Side-chain replacements in a nanobody against a bacterial response regulator

The target was a bacterial response regulator receiver protein, shown here as a chain that may be one domain of it. The site spanned helical surfaces and adjoining loops. All structures and binding effects described here were computed, not measured.

Target sequence: MSRLLVVDDEANIRLLYSEELSDEGYSVETAATIAEAVEKLEQQAFDLAVLDIKLKNESGIELLQKIVKERHDMPVILCSAFSCYKDDFSAWLADSYVVKSGDMTELKEEIKRVLAKKAQRRAAGM

Starting nanobody sequence: QVQLVESGGGLVQAGGSLRLSCAASGSSIDLYLMGWYRQAPGKQRELVAAIRRFGGTNYADSVKGRFTLSRDNAKNTVYLQMNSLKPEDTAVYYCNVFSENDYWGQGTQVTVSS

Predicted structure:
């Protein structure tokens, strides 16, 4: 069972994503801030992170950079209300980019795709 | 740690093609986000293309549709296929591992004559 970390400063989004992704069979942890996310990453292993670009007083890009540098085996999906960041250089560090909508189909599909690529990579790299 | 060697640069006429290679040793490249940068004389180094750890590629608008990035994990090598080359593509091209800035290649010169 894959373990996901969802980082978003909006409580309604954290609740929705936790419920919807748990229904897909994932184990979901949430964080409202970068500090909370870092604490959880230090306490347990995660298979994938879903990060909001805009956090209350912070940028999700900072956490993305930290994960990419330090956790080679942990893919990151950026999730944003805004499509304009898709072409931004900083967003290229992420393993996928999903625009937020009321329909979570794209996010669920990208999580499956990215986790499948990770599993395929691990089998080949052994 | 990771060592990178670029090759494949040279002199080519406008409209021509080149294929750059970035061969890695010391670590498997599929653990890293990999990219190509270029630097023209008197200009800042700019990101041209990147390939993610788990697949997927991104391109700068100036090269989209003309350049193709690929990775061969068995050869521990990343390739940049450059088609329809223009004089403004003239630059030194550098391979880089994004998550660790110390893993730059030495660069390979690409010169596109009109």
């Amino acid at each position: 069972m894959s373990r996901l970390l969802v980082v978003d400063d909006e409580a309604n989004i954290r609740l929705l994503y936790s419920e919807e992704l748990s229904d897909e069979g994932y184990s979901v942890e949430t964080a409202a801030t970068i500090a909370e996310a870092v604490e959880k990453l230090e306490q347990q292993a995660f298979d994938l992170a879903v990060l909001d670009i805009k956090l209350k007083n912070e940028s999700g890009i900072e956490l993305l950079q930290k994960i990419v540098k330090e956790r080679h085996d942990m893919p990151v999906i950026l999730c944003s209300a805004f499509s304009c960041y898709k072409d931004d250089f900083s967003a290229w560090l992420a393993d996928s980019y999903v625009v937020k909508s009321g329909d979570m189909t794209e996010l669920k599909e990208e999580i499956k795709r990215v986790l499948a690529k990770k599993a395929q990579r691990r089998a080949a790299g052994m | 740690q990771v060592q990178l060697v670029e090759s494949g640069g040279g002199l080519v006429q406008a409209g021509g093609s080149l294929r750059l290679s970035c061969a890695a040793s010391g670590s498997s490249i599929d653990l890293y986000l990999m990219g190509w940068y270029r630097q023209a004389p008197g200009k800042q180094r700019e990101l041209v293309a990147a390939i993610r750890r788990f697949g997927g590629t991104n391109y700068a608008d100036s090269v989209k549709g003309r350049f193709t990035l690929s990775r061969d994990n068995a050869k521990n090598t990343v390739y940049l296929q450059m088609n329809s080359l223009k004089p403004e593509d003239t630059a030194v091209y550098y391979c880089n591992v994004f998550s660790e800035n110390d893993y730059w290649g030495q660069g390979t010169q690409v010169t596109v004559s009109s």

Residues were numbered sequentially along each chain, not by an antibody scheme. At the start, the binder's CDR1 lay against target His72, Leu93 and Arg121, its CDR2 reached from Trp92 across Asp95 to Lys118, its CDR3 touched Leu93, and its framework Leu47 covered target Phe89 and Trp92. Every replacement was in the binder. Each variant was made from and compared with the baseline, the best design up to that point.

1. Serine 99 in CDR3, which only grazed target Lys69, was changed to aspartate. Predicted binding was about the same, and the baseline stood. The variant could not be placed on the target with confidence, so any attraction between the new carboxylate and the lysine remained uncertain.

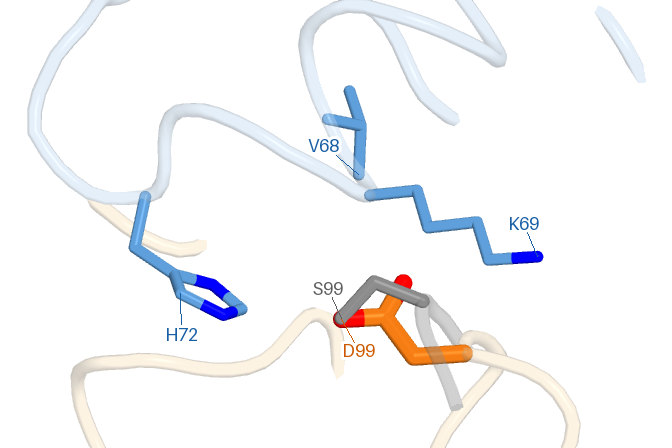
Serine 99 to aspartate near target Val68, Lys69 and His72, with the old side chain gray, the new one orange and target residues blue. The close-ups each come from a single predicted structure, whose polar contacts are dashed; the discussion ignores those that don't recur across predictions.

2. This variant combined leucine 31 to valine and leucine 33 to phenylalanine in CDR1 with arginine 52 to serine in CDR2. Leu31 had rested on target His72 and Leu33 on Leu93, while Arg52 had lain against Asp95 and hydrogen-bonded to the Ala94 backbone. The variant was predicted to bind more tightly and became the baseline. Val31 touched target His72 and Arg121, Phe33 covered both Trp92 and Leu93, and Ser52 made little contact. Binder Phe98 also reached target Gln65. Broader hydrophobic packing and less crowding were plausible reasons, but the replacements could not be credited separately.

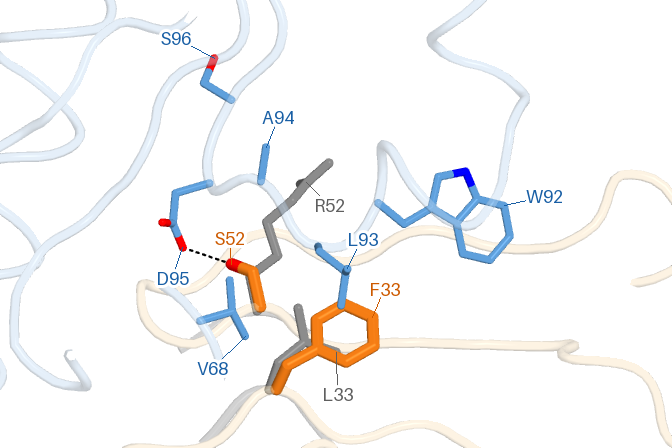
Arginine 52 to serine and leucine 33 to phenylalanine, with target Trp92, Leu93, Ala94 and Asp95.

3. Valine 31, in contact with target His72 and Arg121, was changed to arginine. Predicted binding hardly moved, and the replacement was not kept. Arg31 retained only the His72 contact, and binder Arg71 came near the like-charged target Arg121. The long side chain apparently fitted without finding a partner for its charge.

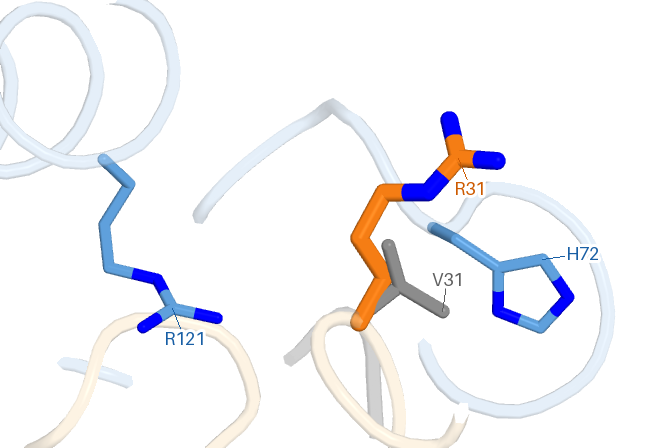
Valine 31 to arginine beside target His72 and Arg121.

4. Valine 31 to aspartate was paired with arginine 53 to threonine in CDR2. Val31 had touched target His72 and Arg121. Arg53 had formed a salt bridge with target Asp95, hydrogen-bonded to the backbone of Arg71 and Met74, and rested on Val68. The pair was predicted to bind more weakly and was dropped. Asp31 gained a salt bridge to target Arg121, but Thr53 kept only a backbone hydrogen bond to that residue. Losing the arginine's network probably outweighed the new ion pair, although neither replacement was tested alone.

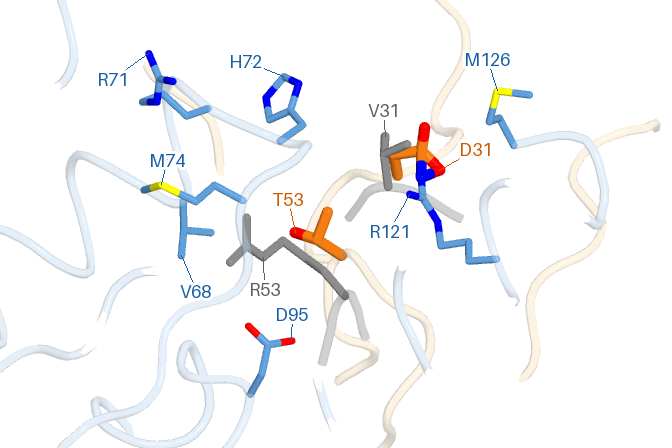
Arginine 53 to threonine and valine 31 to aspartate, with target Arg71, His72, Met74, Asp95 and Arg121.

5. The replacements were serine 52 to proline, phenylalanine 54 to isoleucine and phenylalanine 98 to tryptophan. Ser52 had brushed target Ala94 and Asp95. Phe54, in CDR2, had sat among target Asp73, Pro75, Asp95, Lys117, Lys118 and Arg121, and Phe98, in CDR3, against Gln65, Val68, Lys69 and Leu93. Weaker binding was predicted, and the baseline stood. No reliable arrangement of the complex emerged. Reshaping two well-packed aromatics while constraining the CDR2 backbone offered several possible causes.

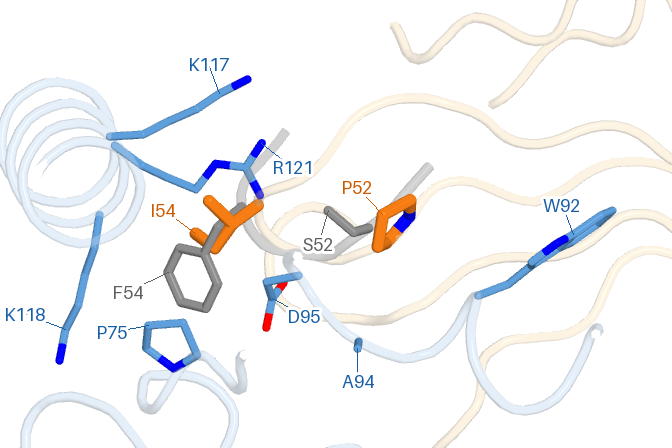
Phenylalanine 54 to isoleucine and serine 52 to proline, with target Pro75, Asp95, Lys117, Lys118 and Arg121.

6. Phenylalanine 33, on target Trp92 and Leu93, was changed to proline, and serine 52, at the edge of Ala94 and Asp95, to threonine. The variant was predicted to bind about as tightly as the baseline and was not retained. Pro33 met target Val68 and Leu93, Thr52 leaned on Asp95, and binder Val31 lost contact with Arg121. One nonpolar contact seemed to substitute for another, and threonine was apparently small enough to fit.

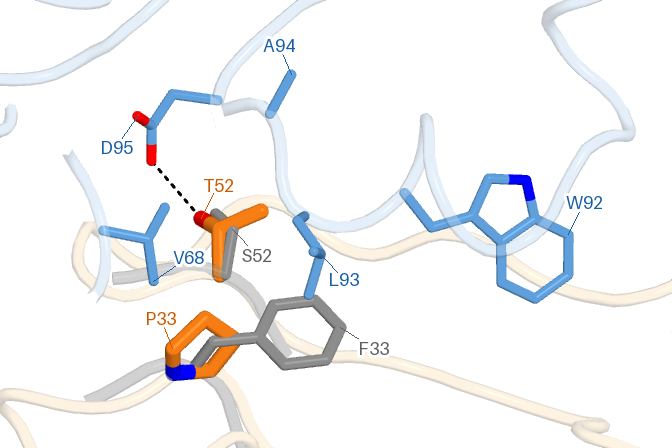
Phenylalanine 33 to proline and serine 52 to threonine, with target Val68, Trp92, Leu93 and Asp95.

7. Glycine 56 in CDR2, which had no consistent target contact, was changed to methionine. This variant was predicted to bind more tightly and became the baseline. Met56 lay against target Asp95 and Ser96, suggesting that its flexible side chain covered surface that glycine had left bare.

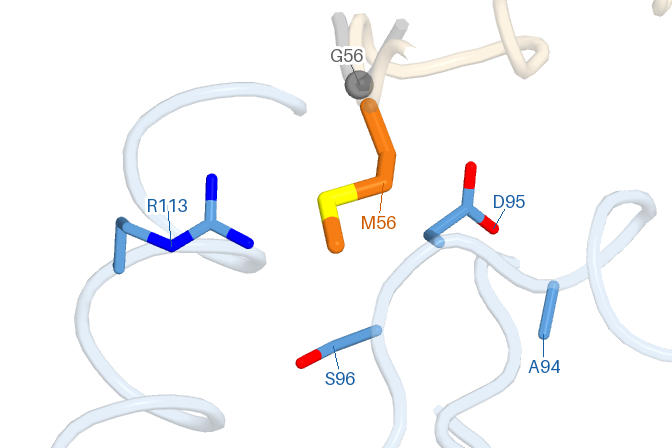
Glycine 56 to methionine near target Ala94, Asp95, Ser96 and Arg113.

8. Within CDR2, phenylalanine 54 to tryptophan was combined with asparagine 58 to aspartate and tyrosine 59 to arginine. Phe54 had occupied its site between target Pro75 and Lys118, Asn58 had rested on Trp92, and Tyr59 had grazed Trp92. The variant was predicted to bind far more weakly and was discarded. Its position on the target was uncertain. An oversized ring or new charges beside the target tryptophan could have been responsible.

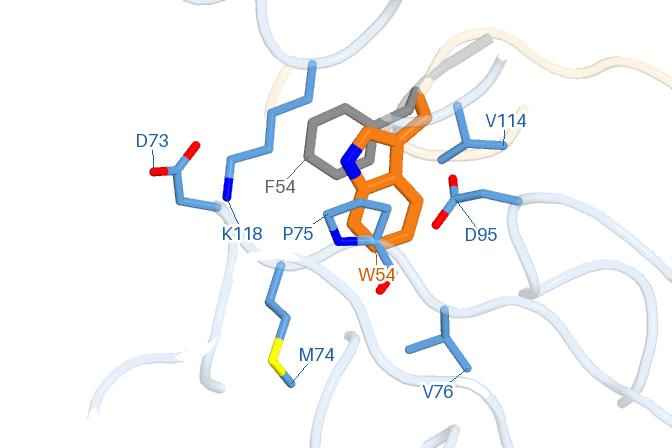
Phenylalanine 54 to tryptophan, with the variant laid onto the earlier design's pose, near target Pro75, Asp95 and Lys118.

9. Phenylalanine 54 alone was changed to leucine. Besides its broad packing, it had made a backbone hydrogen bond to target Asp95. The variant was predicted to bind more weakly and was set aside. Leu54 still touched target Pro75, Asp95, Lys117 and Arg121, but lost Asp73, Met74, Lys118 and the hydrogen bond. Binder Ser52 also lost its hold on Asp95. The flat ring probably filled this site better and helped seat the surrounding loop.

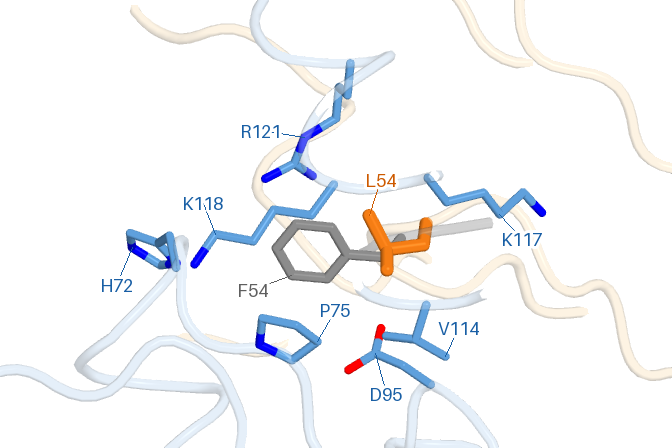
Phenylalanine 54 to leucine among target Pro75, Asp95, Lys117, Lys118 and Arg121.

10. Serine 99, still at the fringe of target Lys69, was again changed to aspartate. On this baseline the replacement was predicted to tighten binding, and it was carried forward. Asp99 itself scarcely touched the lysine, but binder Glu100 no longer lay near the like-charged target Glu70. Reduced repulsion may have helped, though the contacts did not clearly explain the difference from variant 1.

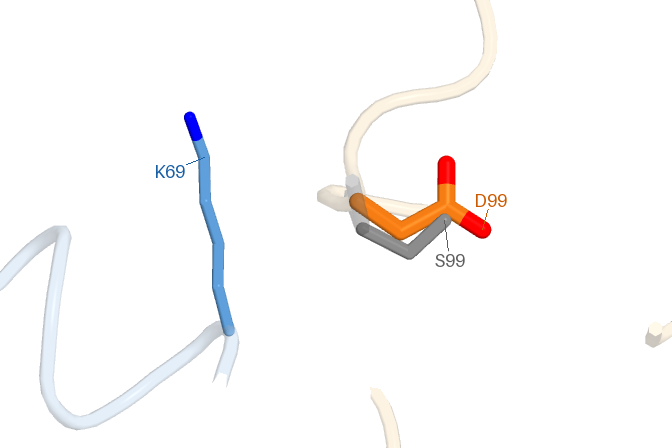
Serine 99 to aspartate beside target Lys69.

11. Aspartate 30 in CDR1, which lay against target Arg121 and made a backbone hydrogen bond to it, was changed to threonine. Predicted binding was essentially unchanged, and Asp30 stayed. Thr30 kept the hydrogen bond and packed against target Met126 instead, suggesting that the negative charge mattered little here.

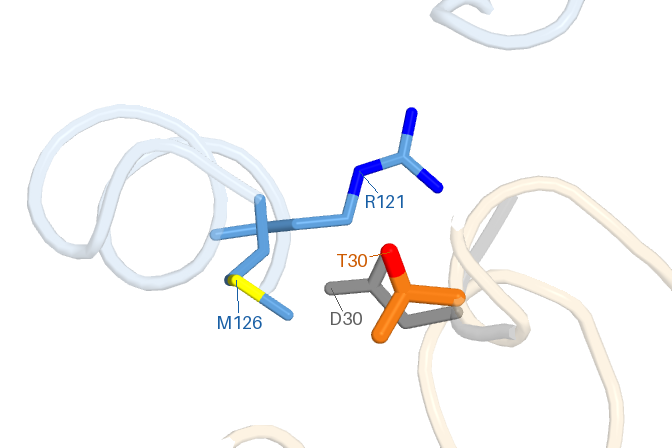
Aspartate 30 to threonine with target Arg121 and Met126.

12. Arginine 53, which bridged target Asp95 and the backbone of Arg71 and Met74, was changed to tryptophan. The variant was predicted to bind far more weakly and was dropped. It had no dependable modelled position on the target. Like threonine earlier, a neutral indole presumably could not reproduce arginine's combination of reach, charge and hydrogen-bond donors.

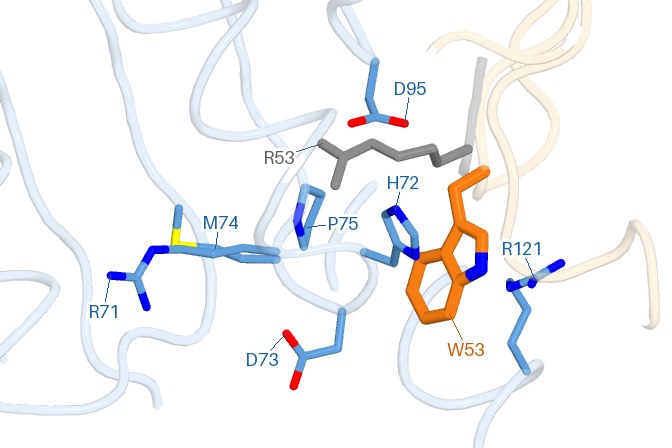
Arginine 53 to tryptophan near target Arg71, Met74 and Asp95.

13. Phenylalanine 33, lying on target Trp92 and Leu93, was changed to tyrosine. Much weaker binding was predicted, so Phe33 stayed. Tyr33 touched the same residues, and the contacts did not explain the loss. One possibility was that its hydroxyl was buried without a partner, a cost that leucine, phenylalanine and proline would not pay.

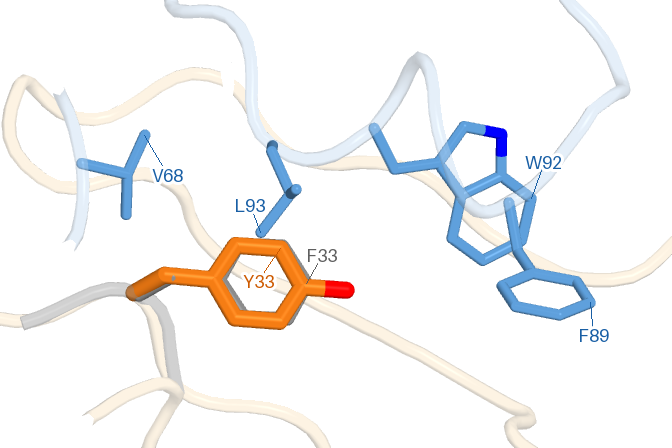
Phenylalanine 33 to tyrosine with target Val68, Phe89, Trp92 and Leu93.

14. Serine 52, by now hydrogen-bonded to target Asp95, was changed to glutamine. The variant was predicted to bind far more weakly and was not kept. Gln52 bonded instead to the backbone of target Trp92 and Ala94, and binder Arg53 gained a backbone bond to Arg121. However, binder Phe54 lost its hydrogen bond to Asp95, and Met56 lost its packing. The longer side chain probably pushed CDR2 out of position.

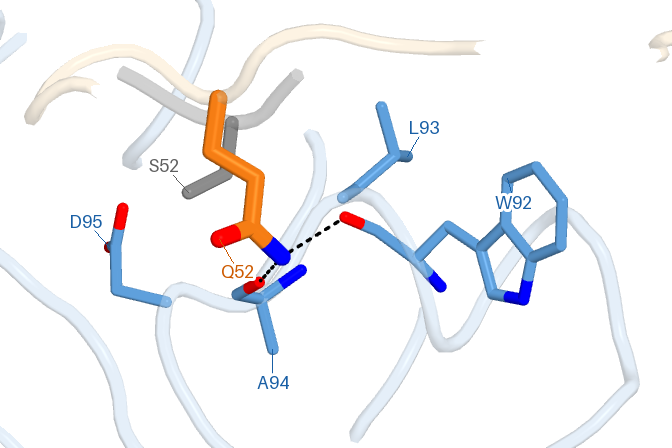
Serine 52 to glutamine with target Trp92, Ala94 and Asp95.

15. Serine 52, with the same bond to target Asp95, was changed to arginine, the starting residue. Predicted binding was far weaker, and the baseline stood. Arg52 hydrogen-bonded to the backbone of target Trp92, Ala94 and Asp95, yet binder Phe54 again lost its bond to Asp95. This suggested that a close fit mattered more than added hydrogen bonds, and that serine had contributed to the gain in variant 2.

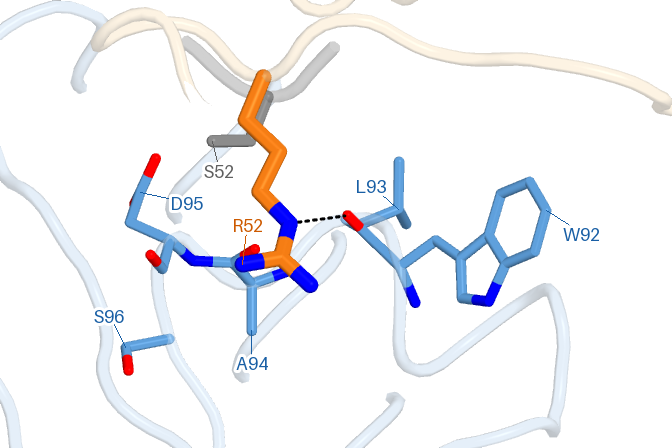
Serine 52 to arginine with target Trp92, Ala94, Asp95 and Ser96.

16. Isoleucine 29 in CDR1, which had no steady contact with the target, was changed to valine. The variant was predicted to bind more tightly and became the baseline. Val29 also stayed clear of the target, so the contacts offered no explanation, although an effect on the shape of CDR1 was possible.

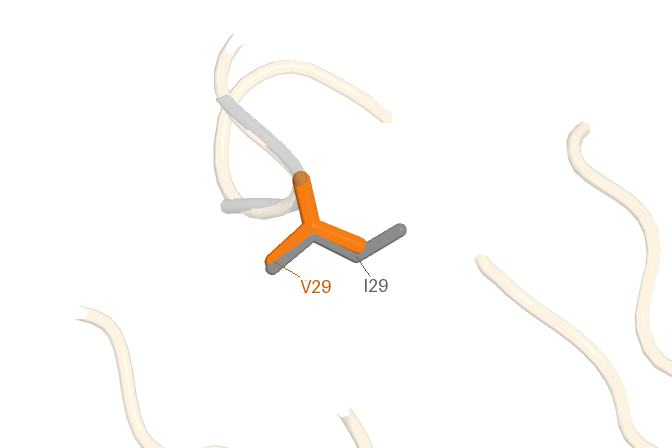
Isoleucine 29 to valine, with no target residue close enough to be drawn.

17. Asparagine 58, resting on target Trp92, was changed to tyrosine. This variant was predicted to bind much more weakly and was discarded. Tyr58 kept that contact and hydrogen-bonded to the target Ala94 backbone, while binder Phe33 reached Phe89. These additions did not explain the loss, though the larger ring may have strained the fit.

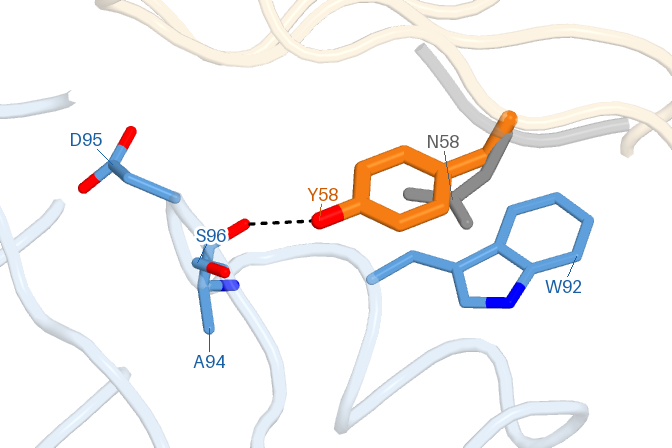
Asparagine 58 to tyrosine near target Trp92, Ala94 and Asp95.

18. Valine 31 to arginine was combined with glutamate 100 to aspartate in CDR3. Val31 had packed against target His72 with a backbone hydrogen bond, and Glu100 had only brushed Lys69. The pair was predicted to bind more tightly and was adopted. Arg31 kept both His72 interactions and formed a salt bridge with target Asp73, despite lying near the like-charged Arg121. Asp100 formed a salt bridge with target Lys69, and binder Tyr32 gained contact with His72. The new ion pairs were the likely reason, but their shares were unresolved, and Arg31 alone had made little difference on an earlier baseline.

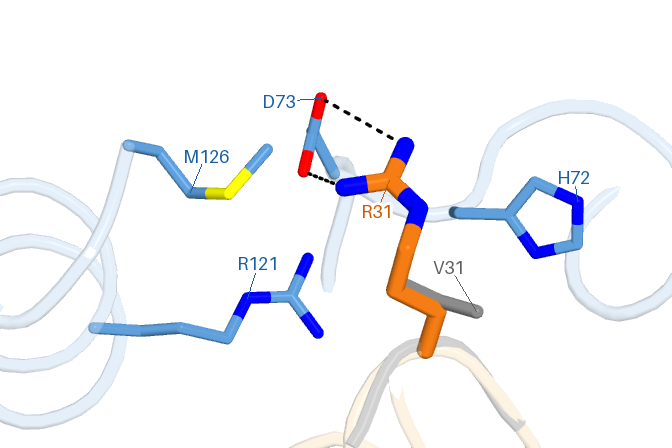
Valine 31 to arginine with target His72, Asp73 and Arg121.

Variant 18 was the best design overall, with a confidently modelled interface, and was predicted to bind far more tightly than the starting nanobody. It differed from the start by carrying Val29, Arg31, Phe33, Ser52, Met56, Asp99 and Asp100.

Final nanobody sequence: QVQLVESGGGLVQAGGSLRLSCAASGSSVDRYFMGWYRQAPGKQRELVAAISRFGMTNYADSVKGRFTLSRDNAKNTVYLQMNSLKPEDTAVYYCNVFDDNDYWGQGTQVTVSS

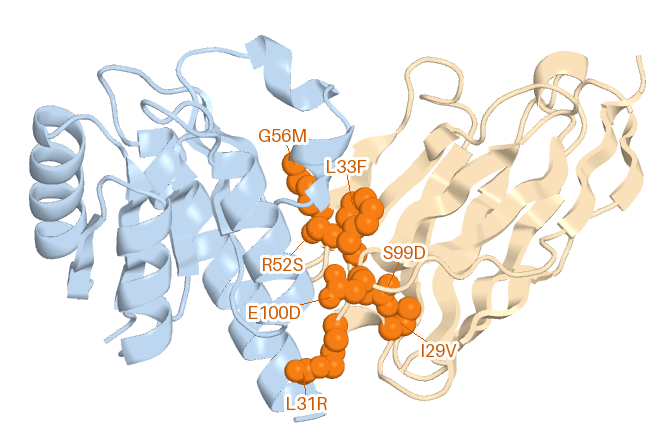
The whole final complex, with the target pale blue, the binder pale orange and the side chains that differ from the start as orange spheres.

The predictions favored a binder whose CDR2 fitted closely around target Asp95. That meant a small residue, preferably serine, at binder position 52, arginine at 53 to link Asp95 with the target's loop backbone, phenylalanine at 54 between target Pro75 and Lys118, and methionine rather than glycine at 56. The hydrophobic patch of target Phe89, Trp92 and Leu93 was covered by binder Phe33, Leu47, Ala50 and Phe98, with the compact Asn58 alongside. At the rim, the predictions favored complementary charges, with binder Arg31 facing target Asp73 and Asp100 facing Lys69, as well as Val29 and Asp99 for less evident reasons. They disfavored long side chains at 52, loss of the arginine at 53 or the phenylalanine at 54, and tyrosine at 33 or 58, even where a replacement added hydrogen bonds.